Our target was a bacterial protein containing a helix-turn-helix domain. Its site was mostly helical, with neighbouring strands and loops, and offered an exposed phenylalanine, a run of small side chains and a scattering of arginines.

This was the target sequence: MEDTYAVTALAALAHADRLRAFRLLVKAGPGGLPSGEIAVRLTIMPTRMSFHLAGLDRSGLVHSWREGRQVRYAVRFTAMRALLAFLAEDCCDGHPEICGPEIGEMAAGGCGGRPADAGTTSAPRPAAAKPRPVGAKP

We began from this 66-residue minibinder: MKLTEEQLERGRRIYRILEANPEYSEEIFQEFYRLVREVKDTGPEFDPEDDISYVAYKIIRYFQNQ

Predicted structure:
């Protein structure tokens, strides 16, 4: 991942409402959530939520598509993995003593897969059926 | 999208403020909410039953492309 893409992505997350929305969408998985439901779950005014979701979308961290008269957002999985790998790569590559146990555990699962046999339950299949989103491509 | 000239002027002002300072401003987002409700309730391209988050999305996209 390029530094400029990482800066753009980090800037998009540097807002409380955007960070809360992003984390909710990570938990929701590849199927995502409708924008109205995100606003309800976070108790954020719908117009405020839609504005911030558009910011996340412009950053490339999420993507959106129309479902009838709703808009649905989901994390762009490849972009999220690239950002996490970028942030952890210097720890993974030579200085694990700097990262601490929390980053070390995440890095073992996320940085290039050197876990001590912990990868037995990484089932790839999200439960949500993939609707026909507008723009299956980025 | 068909906005009145008054709605366009409000939308441009609101959007410019939010883009320049995305800091939490309840007053500006309340103004945006009122604009979005007007467009939803009176605009020919929306049903009264449309989700307000969807109408907001369409308006945001409109001003992003200006």
């Amino acid at each position: 991942m390029e530094d400029t893409y990482a800066v753009t992505a980090l800037a998009a997350l540097a807002h409380a409402d955007r960070l809360r929305a992003f984390r909710l969408l990570v938990k929701a998985g590849p199927g995502g959530l409708p924008s109205g439901e995100i606003a309800v779950r976070l108790t954020i005014m719908p117009t405020r939520m839609s504005f911030h979701l558009a910011g996340l979308d412009r950053s490339g961290l999420v993507h959106s598509w129309r479902e009838g008269r709703q808009v649905r957002y989901a994390v762009r999985f490849t972009a999220m993995r690239a950002l996490l790998a970028f942030l952890a790569e210097d720890c993974c590559d030579g200085h694990p003593e700097i990262c601490g146990p929390e980053i070390g555990e995440m890095a073992a699962g996320g940085c290039g897969g050197r876990p001590a046999d912990a990868g037995t339950t990484s089932a790839p299949r999200p439960a949500a059926a993939k609707p026909r989103p507008v723009g299956a491509k980025p | 999208m068909k906005l009145t000239e008054e709605q366009l002027e409000r939308g441009r002002r609101i959007y410019r403020i939010l883009e320049a300072n995305p800091e939490y401003s309840e007053e500006i987002f309340q103004e945006f909410y009122r604009l979005v409700r007007e467009v939803k309730d009176t605009g020919p391209e929306f049903d009264p039953e449309d989700d307000i988050s969807y109408v907001a999305y369409k308006i945001i996209r409109y001003f992003q492309n200006q």

All the structures and effects I'll describe were computed, and none was measured in an experiment.

In the starting model, the binder's Tyr15, Leu18, Phe29 and Ile60 gathered around the target's Phe51. The binder's second helix covered target Met45 and Thr47, while its third ran past target Pro46 and Ser50 and reached Arg66 and Val71. Each step was made on the current lead, meaning the best design up to that point, and judged against it.

The first step combined Leu18Asn and Ser53Asn, and the predicted effect was negative. In the binder's first helix, Asn18 still rested on target Phe51, though an amide offers a ring less nonpolar surface than leucine does. In the third helix, Asn53 only grazed the target, losing the backbone hydrogen bond to target Ser50, and neighbouring Ile52 came away from target Pro46. Either substitution could have been responsible.

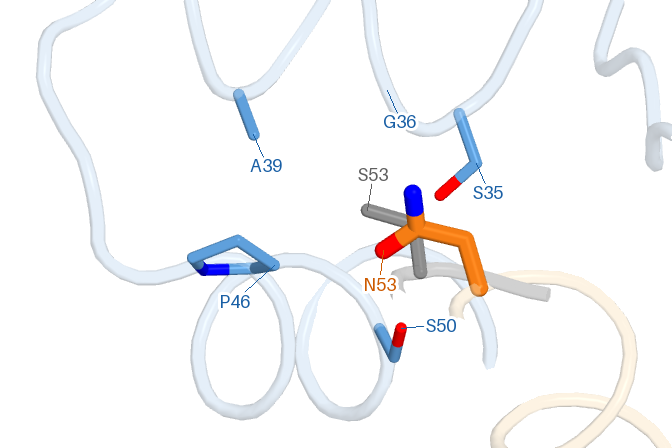
Ser53Asn is shown with the old side chain in gray, the new one in orange, and target Ser35, Gly36, Pro46 and Ser50 in blue. Each close-up shows one of several predicted models, with close polar atoms joined by dashes; only those that persist from model to model count as bonds in the text.

Next came Pro22Leu, Ser25Gly and Ser53Ala, which scored far below the starting design. The binder could no longer be placed reliably on the target, so there were no new contacts to interpret. Its loop residues Pro22 and Ser25 had made little or no contact. Removing a proline and adding a glycine may have loosened that loop, but Ala53 could also have contributed.

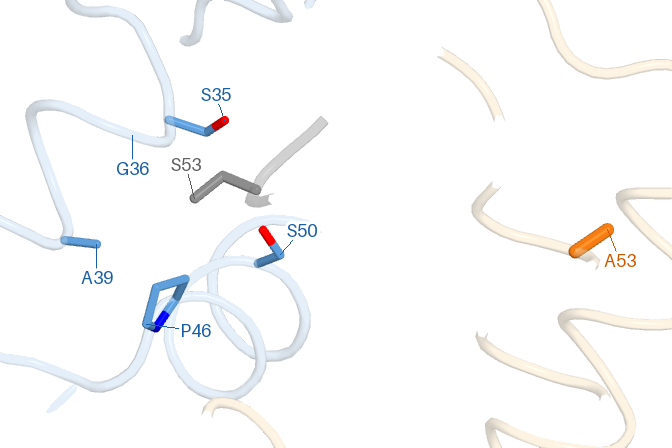
Ser53Ala is laid onto the earlier pose, beside target Ser35, Gly36, Pro46 and Ser50.

With Pro22Glu and Tyr24Leu, both in that loop, the predicted effect was positive, and this became the current lead. Tyr24 had only brushed target Arg48, whereas Leu24 settled against target Phe51. The binder's Ile14 joined it there as Tyr15 withdrew, and Leu18 reached target Ala54. Position 22 made no lasting contact either way. Better hydrophobic cover of the phenylalanine seemed the likeliest explanation, although the substitutions were not tested separately.

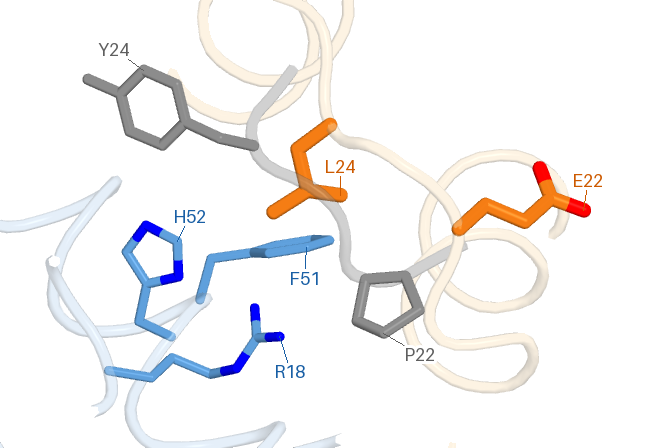
Tyr24Leu and Pro22Glu appear with target Arg18, Phe51 and His52, the old binder laid onto the new pose.

Phe32Leu with Asp51Met scored far below the current lead. No dependable binding arrangement emerged. In the second helix, Phe32 had spanned target Thr47 and Phe51, while the loop residue Asp51 had merely skimmed target Gly36. Leucine may have been too small to span that gap, or the aspartate may have stabilized the start of the third helix.

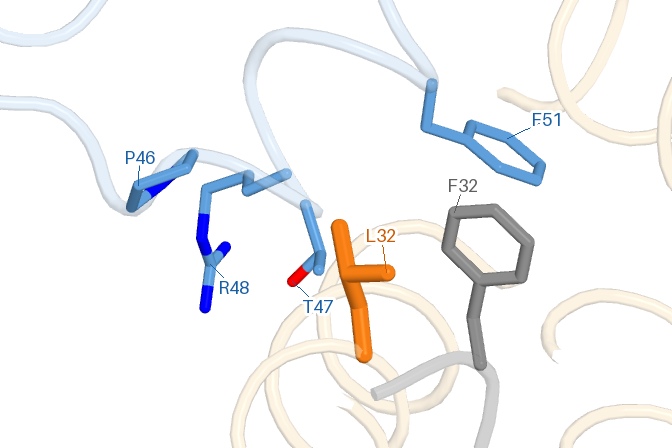
Phe32Leu is laid onto the earlier pose, near target Thr47, Arg48 and Phe51.

The following step paired Asp47Ser with Ser53Gly. It scored above the current lead, and both substitutions were carried forward. In the loop, position 47 gave up a faint contact with target Arg69. Ser53 had by now been touching the target only lightly; Gly53 made a backbone hydrogen bond to target Ser50, and binder Ala56 closed onto target Thr47. Having no side chain plausibly let the third helix sit closer, though Ser47 may have shared the credit.

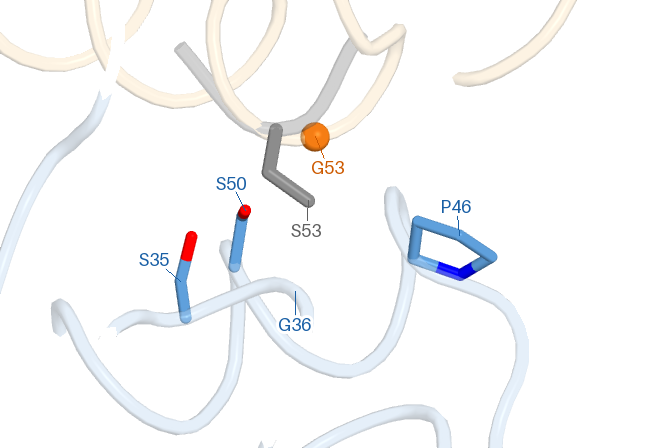
Ser53Gly faces target Ser35, Gly36, Pro46 and Ser50.

For Tyr57Arg and Arg61His, in the third helix, the predicted effect was strongly negative. Arg57 kept the contact with target Val71 and even added a salt bridge to the target's Asp57. His61 lost a glancing contact with target Ser64, and binder Asn21 lost its hydrogen bond to target Arg18. Those changes hardly explained so large a drop; perhaps a flexible, charged chain was a poor replacement for the ring.

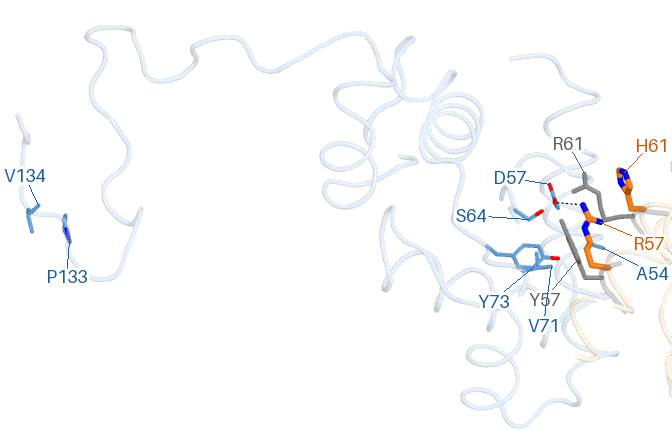
Tyr57Arg and Arg61His are shown with target Asp57, Ser64, Val71 and Tyr73.

Then came Glu22Pro, Leu24Tyr and Gly53Ser, each restoring a starting residue, and the design fell far below the current lead. The binder shifted, Tyr24 lost the leucine's hold on target Phe51, and the first helix gave up contacts with target Ala54 and Arg58. Ser53 kept the backbone hydrogen bond to target Ser50, so that bond alone did not secure a good score. Nor did Ser47, the only difference from the start left in this variant.

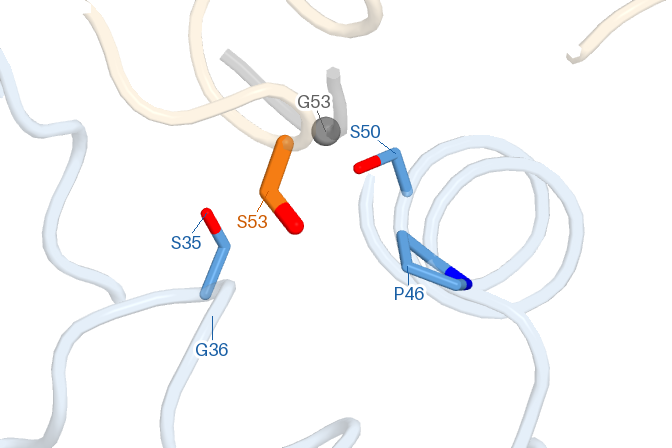
Gly53Ser sits beside target Ser35, Gly36, Pro46 and Ser50.

Glu45Asp, Ile52Phe and Tyr57Ala together had a negative predicted effect. Loop position 45 stayed clear of the target, and Phe52 lay on target Pro46 and Thr47 as isoleucine had. Ala57, however, scarcely reached target Val71. The binder again moved, with Leu18 leaving target Ala54. The missing tyrosine ring or the extra bulk at position 52 could have unsettled the fit.

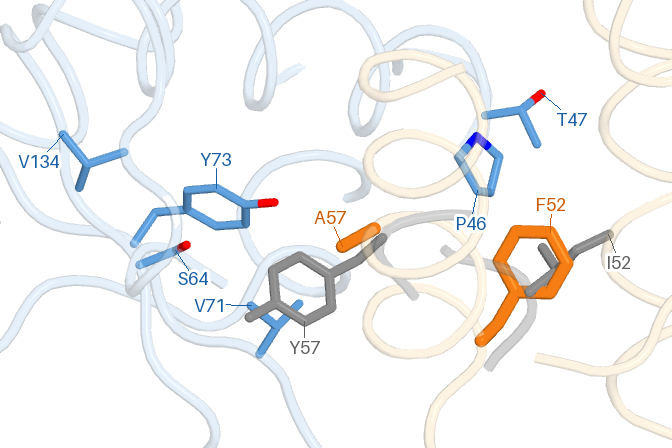
Ile52Phe and Tyr57Ala appear with target Pro46, Thr47, Val71 and Tyr73.

A step with Phe29Tyr and Tyr57Asn scored below the current lead. In the second helix, Tyr29 gained a hydrogen bond to target Thr47 but left target Met45. Asn57 stayed against target Val71 and hydrogen-bonded to target Tyr73. Why might added bonds fail to help? Polar groups must shed water to form them, and here they may not have repaid that cost and the loss of nonpolar surface.

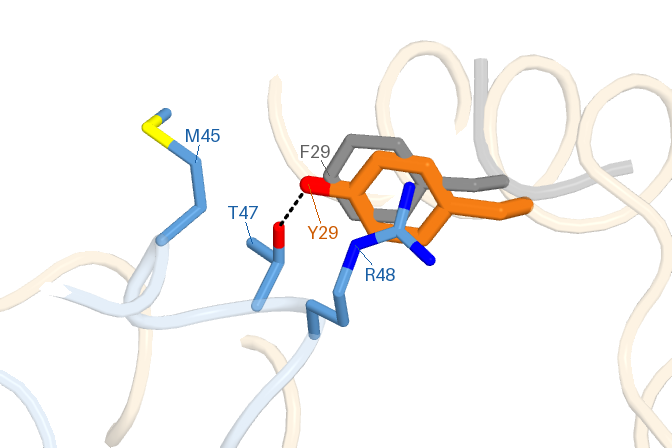
Phe29Tyr is shown against target Met45, Thr47 and Arg48.

When Leu18Gln, Glu45Asp and Gly53Glu were combined, the predicted effect was large and negative. Gln18 remained on target Phe51 and Ala54 and made a backbone hydrogen bond to target Arg58. Glu53 kept its bond to target Ser50 and met target Pro46, while Asp45 made no stable contact. Elsewhere, binder Tyr15 and Asn21 lost hydrogen bonds. I suspected a penalty for putting polar groups in snug, largely nonpolar places, but no single cause was isolated.

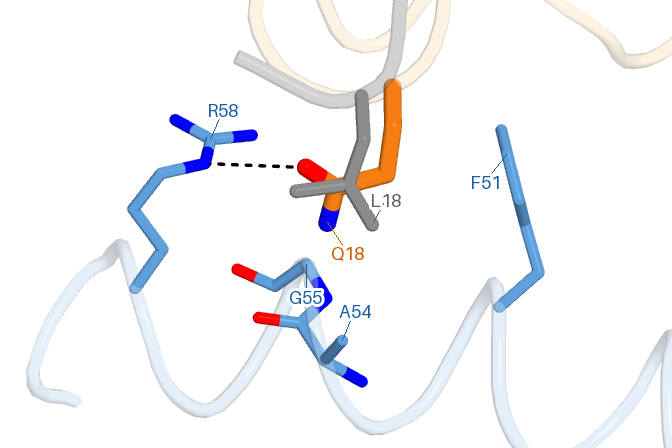
Leu18Gln lies among target Phe51, Ala54, Gly55 and Arg58.

The next variant carried Glu23Asp, Ile28Gln and Lys58Met. It scored above the current lead and replaced it. Where loop residue Glu23 had found no regular partner, Asp23 formed a salt bridge with target Arg18, which lost its hydrogen bond to binder Asn21. In the third helix, Lys58 had held a positive charge near target Arg66; neutral Met58 removed it while making little contact. Position 28 stayed off the interface. Both charge-related changes suited an arginine-rich site, and either may have helped.

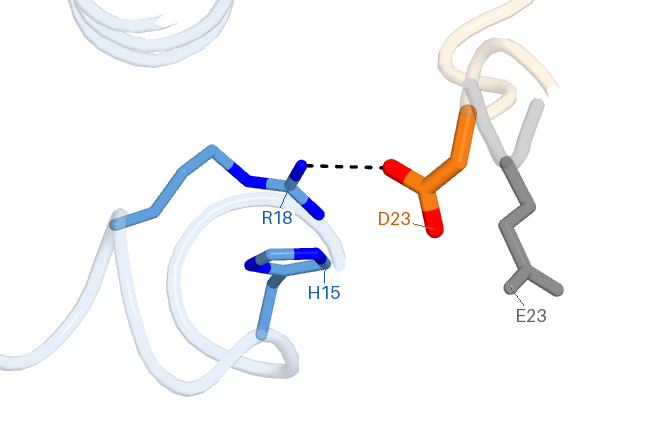
Glu23Asp appears beside target His15 and Arg18.

Ile17Gln, Ser47Leu and Glu49Asn scored about level with the current lead, which stayed in place. Leu47 leaned on target Arg69 more fully than serine had, Gln17 lost a marginal contact with target Phe51, and position 49 remained unengaged. These peripheral changes either mattered little or cancelled out.

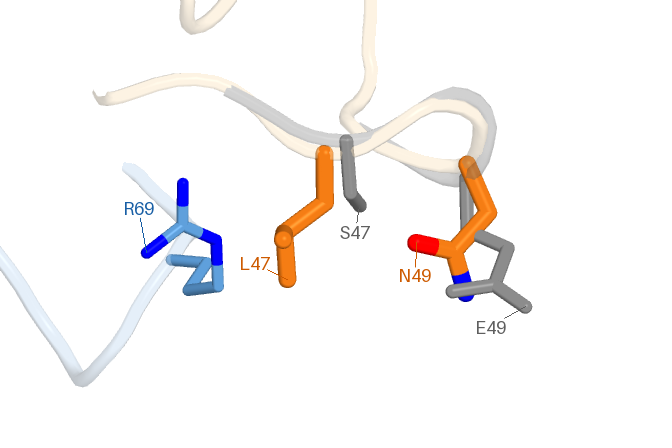
Ser47Leu and Glu49Asn are shown with target Arg69.

In the first helix, Ile17Met and Glu19Gln had an essentially neutral predicted effect and were not kept. Methionine, like isoleucine, only skirted target Phe51. Gln19 still lay along target Arg58, though without the backbone hydrogen bond, suggesting that a negative charge was dispensable at this position.

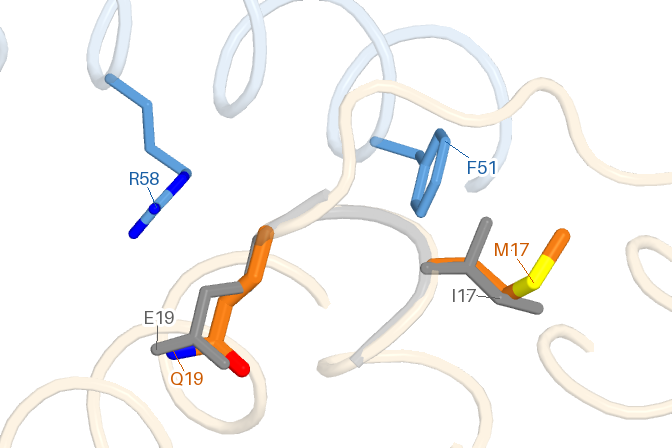
Glu19Gln and Ile17Met appear with target Phe51 and Arg58.

Leu24Val with Tyr54His came in below the current lead. Val24 maintained contact with target Phe51, but neighbouring Asp23 lost its salt bridge to target Arg18. In the third helix, Tyr54 had hydrogen-bonded to target Arg66 and lain across target Arg69 and Gln70, all of which His54 only just reached. Shortening either side chain could have been costly.

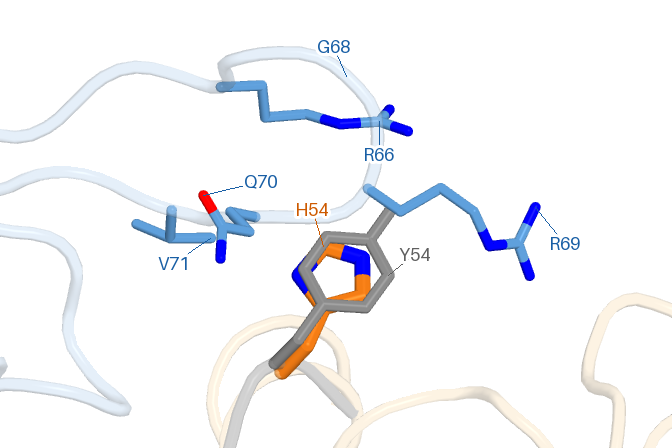
Tyr54His faces target Arg66, Arg69, Gln70 and Val71.

Glu49Tyr and Ile52Met made no appreciable predicted difference, so the current lead stood. Loop position 49 still had no consistent partner. Met52 held onto target Thr47 while letting go of target Pro46, which suggested some latitude in the shape of this hydrophobic side chain.

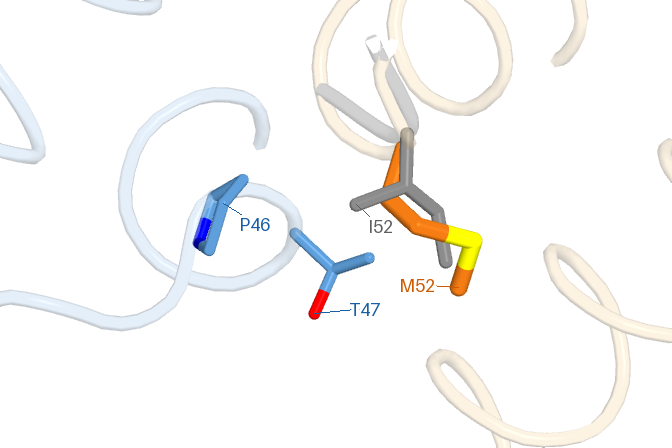
Ile52Met sits next to target Pro46 and Thr47.

With Gln30Glu in the second helix and Pro48Glu in the loop after it, the design scored about even with the current lead and was set aside. Neither position engaged the target steadily, before or after. Extra negative charge apparently offered little without a partner in reach.

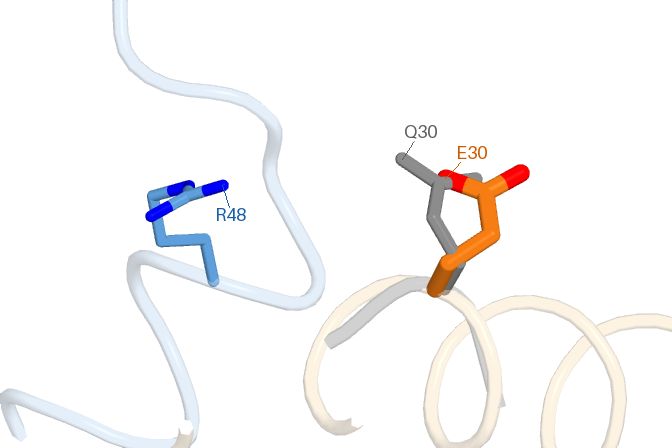
Gln30Glu is shown with target Arg48.

The best design overall therefore carried Pro22Glu, Glu23Asp, Tyr24Leu, Ile28Gln, Asp47Ser, Ser53Gly and Lys58Met. It scored far above the start, and its interface was predicted with confidence.

This was its sequence: MKLTEEQLERGRRIYRILEANEDLSEEQFQEFYRLVREVKDTGPEFSPEDDIGYVAYMIIRYFQNQ

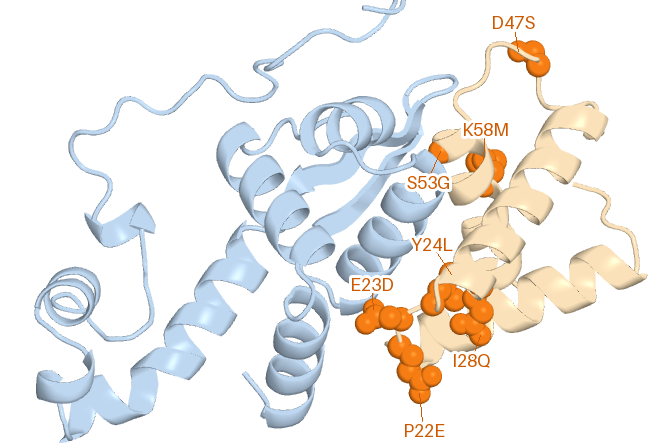
The whole final complex has the target in pale blue, the binder in pale orange, and side chains that differ from the start as orange spheres.

So what did this target want? The predictions favored hydrophobic cover for its Phe51, supplied by binder Ile14, Leu18, Leu24 and Phe29, and for its Thr47, supplied by binder Phe32, Tyr33, Val36, Ile52 and Ala56. Along the third helix, they favored glycine at 53, close to target Ser50, and tyrosines at 54 and 57 against the target's stretch from Arg66 to Val71. Around the edge, the preferred design paired its acidic Asp23, Glu26 and Asp50 with target Arg18, Arg48 and Arg69, respectively, and kept its own position 58 neutral.

Because substitutions always came in groups, the cautions remained inferences. The predictions leaned against polar residues at binder position 18, larger residues than glycine at 53, replacing Leu24 or Phe29, and giving up the phenylalanine at 32 or the tyrosines at 54 and 57. They were more tolerant at positions 17, 30, 48 and 49. Above all, they favored keeping close hydrophobic and aromatic packing over trading it for an extra hydrogen bond or salt bridge.